Substitutions in a nanobody designed against UPF0235 protein A2Z19_05945

Target, UPF0235 protein A2Z19_05945 from unclassified Deltaproteobacteria: MSKDYSSPDGTYVTLKIHLHPRAAHEEINGLRGDSVKVRVTAPALEDKANAALKKFVAKKLKIAVSHVEIIAGHHSREKLLRISGVTKAEVEKAFGIPLPPG

Starting nanobody, numbered sequentially along the chain: EVQLVESGGGLVQAGGFLRLSCELRGSVSSTASVAWFRQAPGKEREFVAGMFSTTFYAEFVKGRFTISRDNAKSTVYLQMSSLKPEDTAIYFCARIRSGSGVFFSISDIYWGRGTQVTVSS

The predicted pose of the binder on its target:
């Protein structure tokens, strides 16, 4: 089920991710260019890695998994995430990284 | 003031081709992130394709559409092929105010007026 990207009253953040599966631990691992590096323990199988990414991000932000959607890059390590109900500042604080200005 | 002007929509038979254009008017960086979204009647607007630091496509595109950019003409394109009736929608060009940063929010998006694509079976 796709999310409504035409809702200007809703608060959301879109985030570029570089995903690293098969990691020893799940972590936010800094920046790779303009992407946030994220490591997950799941195997390098698309569905499992994507599910692990969503669960990890949701847990880190203390929000429901349904608020984290992969909107592009399902078959790629470079992904575009939409996260509903959060601000840039909340994500920066939770991820513990300074993010480049937009 | 930033202004996005879409063109190239129309009526086409299934299996057909269209190229959508989006002219970026105003003070627009050549590195600004740009994207196409679409909205079918009664449905939510959904991401189609985007050029950020890398190019992204929604899964439903499956190689049928290509986003590209001509900075000399300040124009973004969406080349559409193998069109299906389910591709019928208003297609919107979008520019992200925050440039090529890792984040953008709804308040960072400049939207075009949209151009109608109708694919007949």
């Amino acid at each position: 089920m796709s999310k409504d990207y035409s809702s200007p009253d809703g608060t959301y953040v879109t985030l570029k991710i570089h995903l690293h599966p098969r990691a020893a631990h799940e972590e936010i691992n800094g920046l790779r260019g303009d992407s946030v590096k994220v490591r997950v323990t799941a195997p390098a199988l698309e569905d499992k890695a994507n599910a692990a990414l969503k669960k990890f991000v949701a847990k880190k932000l203390k929000i429901a998994v349904s608020h984290v959607e992969i909107i592009a890059g399902h078959h790629s390590r470079e992904k575009l995430l939409r996260i509903s109900g959060v601000t840039k500042a909340e994500v920066e604080k939770a991820f513990g990284i300074p993010l480049p200005p937009g | 003031e930033v202004q996005l002007v879409e063109s190239g929509g129309g009526l086409v038979q299934a299996g057909g081709f269209l190229r959508l254009s989006c002219e970026l008017r105003g003070s627009v960086s050549s590195t600004a992130s740009v994207a196409w979204f679409r909205q079918a009647p009664g449905k939510e607007r959904e991401f189609v394709a985007g050029m950020f630091s890398t190019t992204f496509y929604a899964e439903f595109v499956k190689g049928r559409f290509t986003i590209s950019r001509d900075n000399a003409k300040s124009t973004v394109y969406l080349q559409m092929s193998s069109l299906k009736p389910e591709d019928t929608a208003i297609y919107f060009c979008a520019r992200i105010r925050s440039g090529s940063g890792v984040f953008f929010s709804i308040s960072d998006i400049y939207w075009g007026r949209g151009t109608q694509v109708t694919v007949s079976s």

Every structure and binding outcome described here is a computational prediction rather than a measurement.

Design 1. Phe103→Leu alters CDR3 of the starting nanobody, which has no reliably placed complex from which to read contacts. The design ranks far higher and becomes the reference. Leu103 lies among the target's strand residues Val13 and Leu15, helix residues Lys88, Val91 and Glu92, and loop residue Ile97. This largely nonpolar site probably accommodates leucine more easily than a bulky, rigid ring.

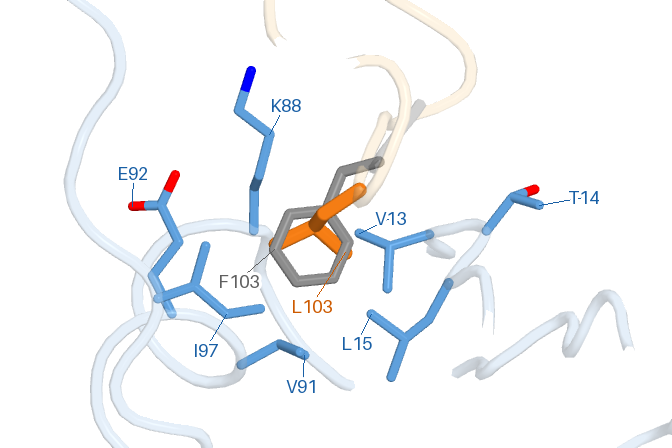
Phe103→Leu, with the old side chain gray, the new one orange, and target residues including Val13, Leu15, Lys88 and Val91 blue. Dashes in these pictures mark polar contacts in a single prediction; the description keeps to bonds found in a majority of the models.

Design 2. Phe52→Leu replaces a CDR2 ring that rests on target Leu80. The modelled interaction gets stronger, and the substitution is carried forward. Leu52 keeps that contact, and its backbone forms a hydrogen bond to target Lys16. Elsewhere, framework Glu44 gains a salt bridge with target Arg82, while binder Ile106 leaves target Gly10. The smaller side chain may let the nanobody settle into better polar contacts.

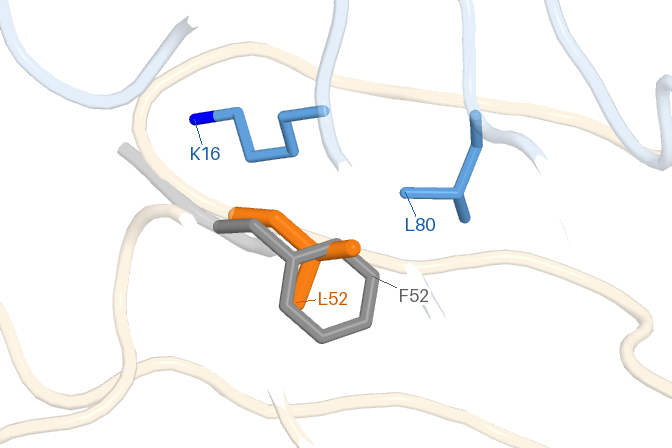
Phe52→Leu with target Lys16 and Leu80.

Design 3. Phe56→Pro changes a CDR2 residue that lies against target Lys16, Ala72, Glu78, Lys79 and Leu80. The result is a large predicted loss, and design 2 remains the reference. The variant cannot be placed on the target with confidence. Proline probably cannot cover the broad strand surface that the ring does, and it may also distort the binder's backbone.

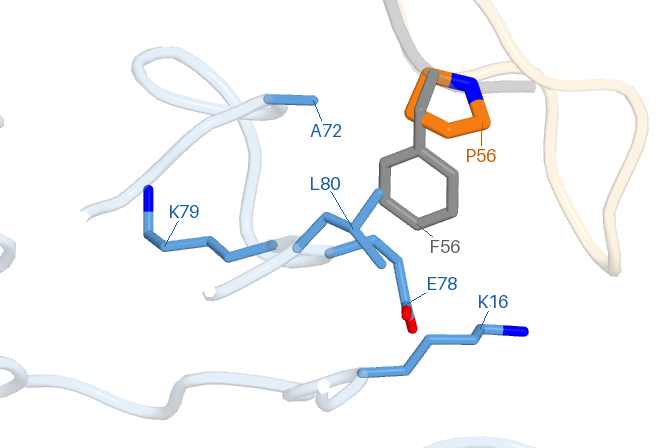
Phe56→Pro, overlaid on the pose of the reference, with target Lys16, Ala72, Glu78, Lys79 and Leu80.

Design 4. Ser105→Tyr enlarges a CDR3 residue that only grazes target Tyr12, Val13 and Lys88. This design ranks far lower and is set aside. No dependable binding arrangement emerges. The serine's light contacts may reflect a tight space with no room for an aromatic ring.

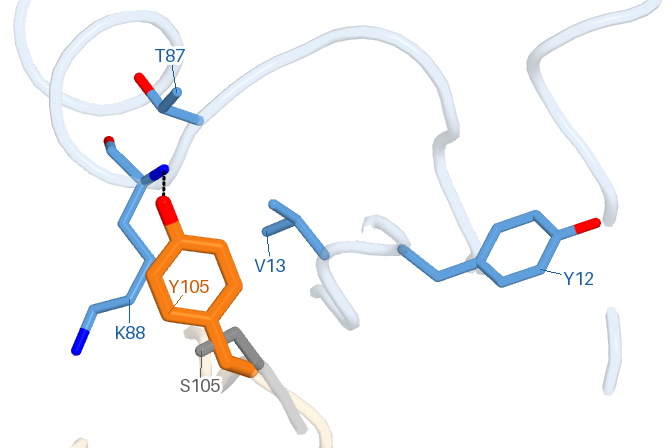
Ser105→Tyr with target Tyr12, Val13, Thr87 and Lys88.

Design 5. Ala58→Phe puts a ring at a CDR2 position in faint contact with target Ile71 and Ala72. The modelled interaction gets much weaker, so the alanine stays. Phe58 merely brushes Ile71, and binder Leu103 loses touch with target Ile97. These small changes hardly account for the size of the loss, although the added bulk may disturb how the nanobody sits.

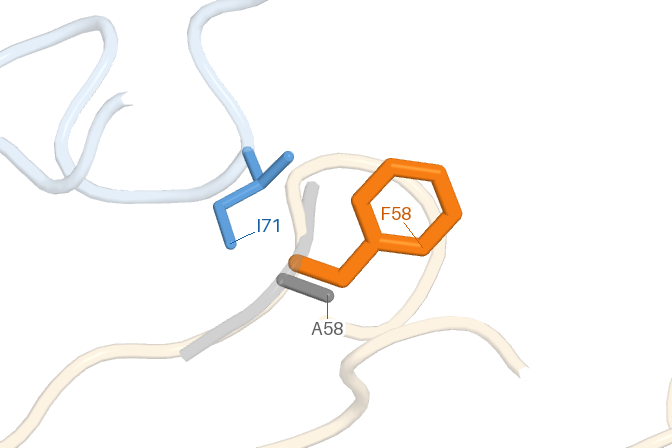
Ala58→Phe with target Ile71.

Design 6. Ile106→Glu introduces a charge at a CDR3 position that leans on target Pro8. There is a predicted gain, and this design becomes the reference, adding Glu106 to Leu52 and Leu103. The glutamate makes only glancing contact with target Pro8 and Tyr12, which does not explain the gain. One possibility is that this edge of the interface is exposed to water and suits a charged group better than a hydrophobic one.

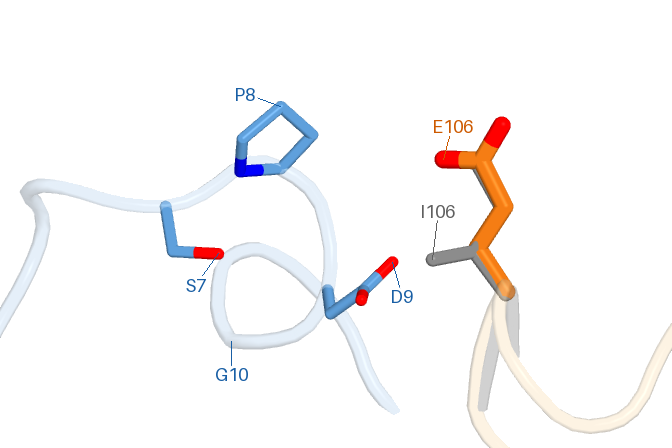
Ile106→Glu with target Ser7, Pro8, Asp9 and Gly10.

Design 7. Glu59→Met replaces a CDR2 residue that touches target His74 and forms a hydrogen bond with His75. The ranking is essentially unchanged, and the reference keeps its glutamate. Met59 retains the His74 contact but not the hydrogen bond. That bond to a target loop appears to be worth little, perhaps because water can satisfy the same groups.

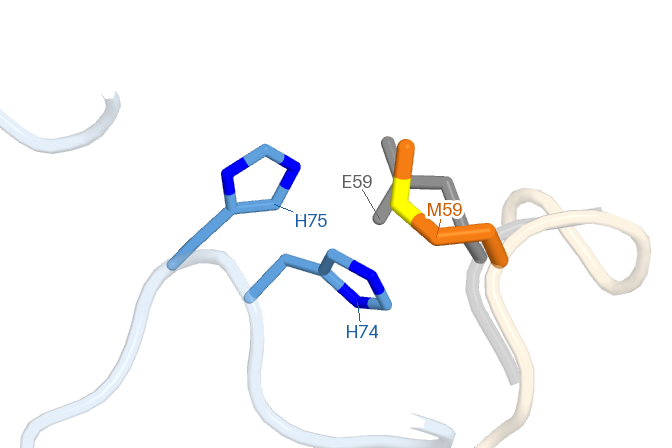
Glu59→Met with target His74 and His75.

Design 8. Leu103→Ala shortens the CDR3 side chain nestled among target Val13, Leu15, Lys88, Val91, Glu92 and Ile97. Predicted binding stays about level, and leucine is retained. Ala103 contacts only target Lys88, while binder Val102 picks up target Val36, which may partly compensate. Since alanine serves about as well, the gain in design 1 probably owes more to removing phenylalanine than to the contacts leucine makes.

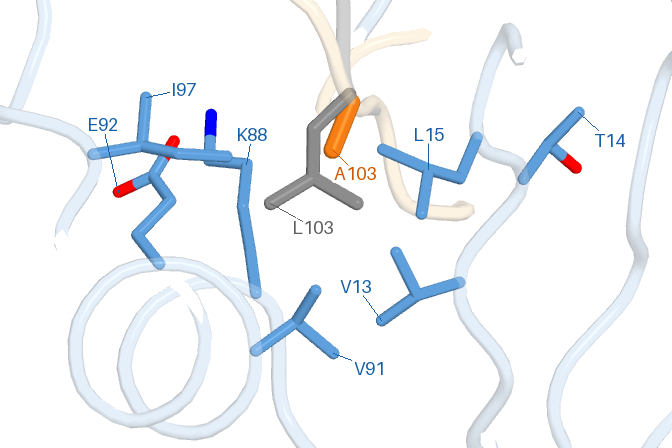
Leu103→Ala with target residues including Val13, Leu15, Lys88, Val91, Glu92 and Ile97.

Design 9. Asp108→Arg reverses the charge of a CDR3 residue that forms a salt bridge with target Lys88. A large predicted loss follows, and the substitution is dropped. Arg108 finds no lasting partner, and binder Val102 and Leu103 both lose target Ile97. Binder Ser53 gains a hydrogen bond to target Lys16, and binder Glu106 gains a backbone pairing with target Tyr12 and a salt bridge with Arg82. These evidently do not offset the likely cost of breaking the original ion pair and bringing a positive charge near Lys88.

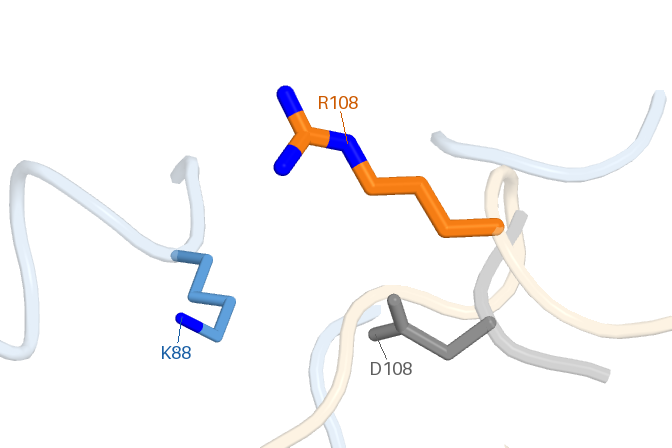
Asp108→Arg with target Lys88.

Design 10. Phe104→Met alters a CDR3 residue that lies against target Thr14 and pairs with it through a backbone hydrogen bond. The design ranks lower, leaving design 6 as the reference. Met104 preserves both interactions, so the contacts alone do not explain the loss. A flat, rigid ring may cover the strand or support the CDR3 loop better than a flexible chain.

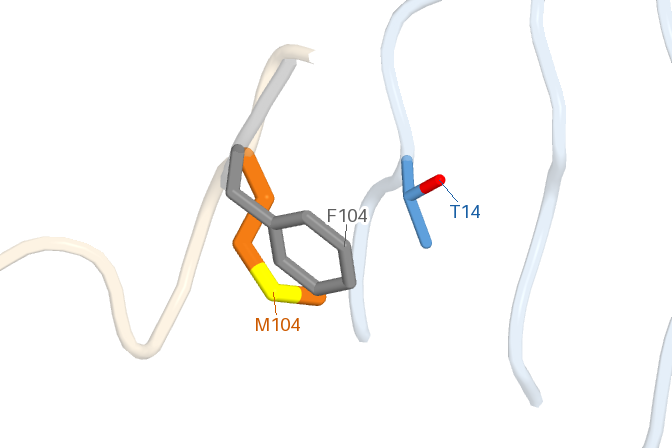
Phe104→Met with target Thr14.

Design 11. Ser107→Ala removes a hydroxyl from a CDR3 residue with no persistent contact to the target. The modelled interaction is much the same, and the substitution is not adopted. Ala107 also stays clear of the target, consistent with a position that contributes little directly.

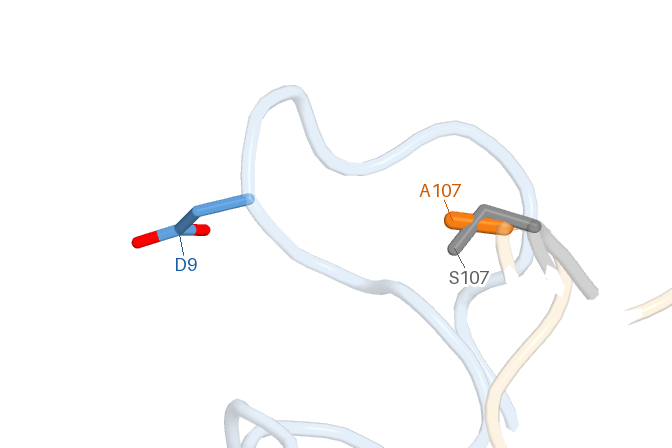
Ser107→Ala with target Asp9.

Design 12. Thr54→Val exchanges a hydroxyl for a methyl group at a CDR2 position that does not consistently reach the target. There is neither a clear predicted gain nor a loss, and threonine remains. Val54 now touches target Glu78, but a small nonpolar contact with a charged surface residue probably adds little.

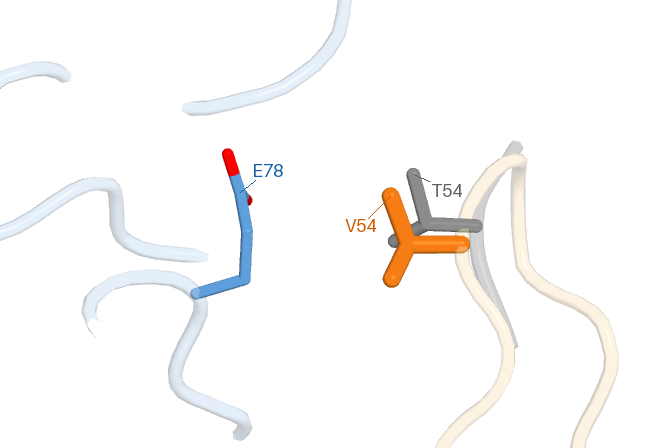
Thr54→Val with target Glu78.

Design 13. Ser53→Gly deletes a CDR2 side chain at a position hydrogen-bonded to target Asp34. The design ranks alongside the reference and does not replace it. Gly53 only skims target Lys16 and Asp34. The missing bond seems dispensable, possibly because the aspartate sits in a loop where water can take over.

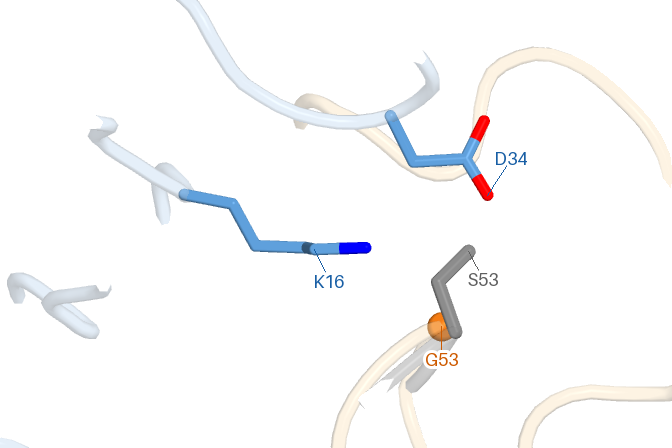
Ser53→Gly with target Lys16 and Asp34.

Design 14. Asp108→Trp puts a large, neutral ring in place of the CDR3 carboxylate paired with target Lys88. The modelled interaction gets far weaker, and aspartate is kept. The position of the nanobody on the target becomes uncertain. Together with design 9, this suggests that the salt bridge matters, though both replacements are large and their bulk could also be responsible.

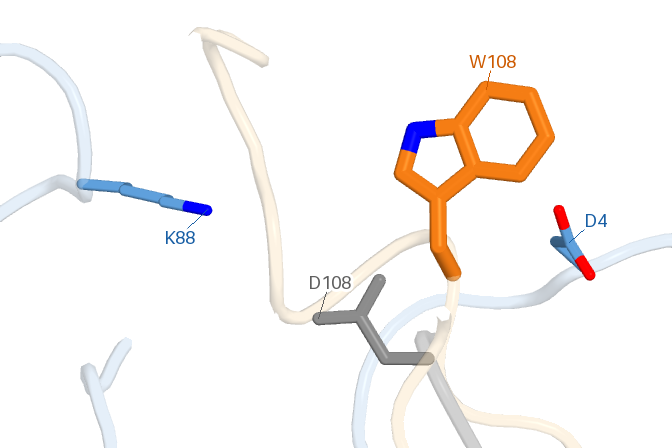
Asp108→Trp with target Asp4 and Lys88.

Design 15. Val102→Phe enlarges a CDR3 residue that pairs with the backbone of target Lys16 and contacts target Leu31, Asp34 and Ile97. The ranking barely moves, and design 6 is still the reference. Phe102 keeps these interactions and adds target Val36, while binder Leu103 loses target Ile97. The site appears to have room for a ring, but the extra nonpolar contact brings no net benefit.

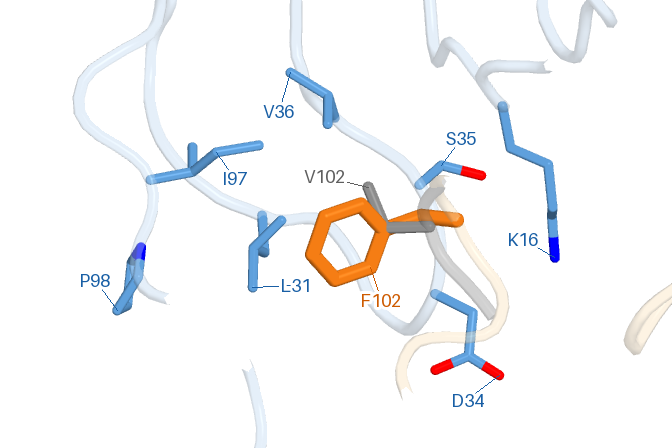
Val102→Phe with target residues including Lys16, Leu31, Asp34, Val36 and Ile97.

Design 16. Val102→Asn places an amide at the same position, where valine pairs with target Lys16 and touches Leu31, Asp34 and Ile97. This design ranks higher and takes over as the reference. Asn102 keeps the backbone pairing, forms a hydrogen bond to the backbone of target Asp34, and rests on Val36 instead of Leu31 and Ile97. Binder Glu59 loses its contact with target His74. Because phenylalanine also reaches Val36 without benefit, the new hydrogen bond is the likelier source of the predicted gain.

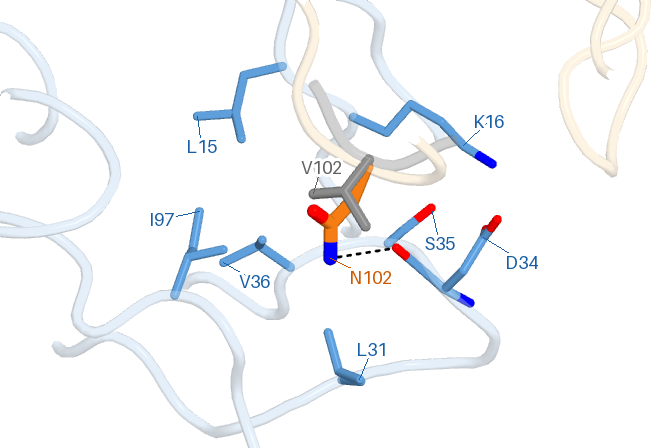
Val102→Asn with target residues including Lys16, Leu31, Asp34, Val36 and Ile97.

Design 17. Ser53→Gly is now made with Asn102 present, again at the CDR2 position hydrogen-bonded to target Asp34. Predicted binding shows no appreciable change, and serine stays. Gly53 is in marginal contact with target Lys16 and Asp34. The backbone of binder Gly101 gains a hydrogen bond to Lys16, while framework Glu44 loses one to target Tyr12. As in design 13, the serine side chain appears optional.

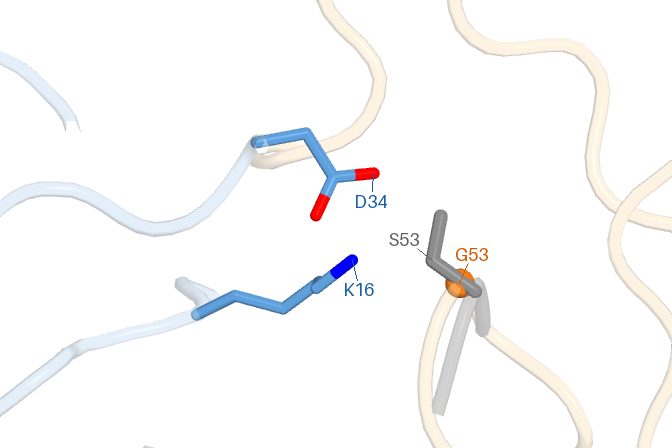
Ser53→Gly in the Asn102 background, with target Lys16 and Asp34.

Design 18. Phe56→Ser puts a small polar residue in place of the CDR2 ring spanning target Lys16, Ala72, Glu78, Lys79 and Leu80. The predicted loss is large, and the reference is unchanged. Ser56 scarcely reaches Leu80. Binder Leu52 loses its hydrogen bond to target Lys16, Asn102 leaves target Val36, and Leu103 leaves target Ile97. New contacts from binder Thr54, Glu59 and Asn102, to target Lys16, His74 and Asp34 respectively, do not compensate. Since serine and proline both fare badly, loss of the ring is the likely common cause.

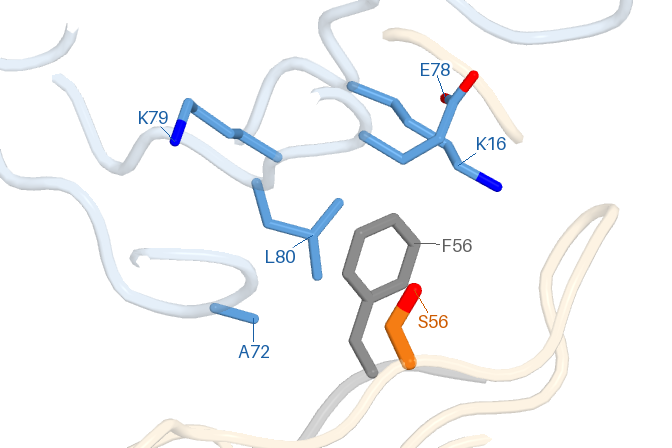
Phe56→Ser with target Lys16, Ala72, Glu78, Lys79 and Leu80.

Design 16 is the best overall. It carries Phe52→Leu, Val102→Asn, Phe103→Leu and Ile106→Glu, ranks far above the starting nanobody, and has a confidently predicted interface.

Final sequence: EVQLVESGGGLVQAGGFLRLSCELRGSVSSTASVAWFRQAPGKEREFVAGMLSTTFYAEFVKGRFTISRDNAKSTVYLQMSSLKPEDTAIYFCARIRSGSGNLFSESDIYWGRGTQVTVSS

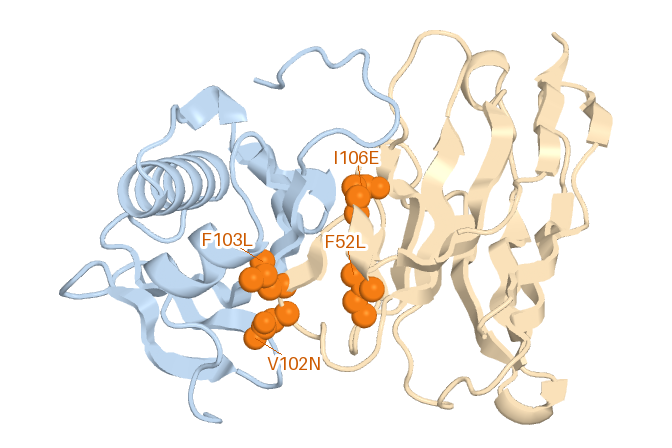
The final complex, with the target pale blue, the binder pale orange, and side chains that differ from the start shown as orange spheres.

On this target, the predictions favor a CDR3 whose residues 102 and 104 pair with the strand backbone at target Lys16 and Thr14. Binder position 102 does best with asparagine, which also bonds to the backbone of target Asp34, and 104 prefers phenylalanine to methionine. Position 103, between the target's strand and helix, takes an aliphatic residue, either leucine or alanine. Position 108 favors aspartate opposite target Lys88, and peripheral position 106 favors glutamate over isoleucine.

In CDR2, the predictions favor the Phe56 ring over the surface around target Leu80, with the smaller leucine at 52. Framework Phe47 contacts target Ile71, Ala72 and Leu80, and framework Glu44 bonds to target Tyr12 and Arg82, although neither was varied. Binder positions 53, 54, 59 and 107 tolerate the substitutions tried. The changes to avoid, according to the predictions, are aromatic bulk at binder positions 58, 103 and 105, removal of the ring at 56, and a bulky or positive replacement for Asp108.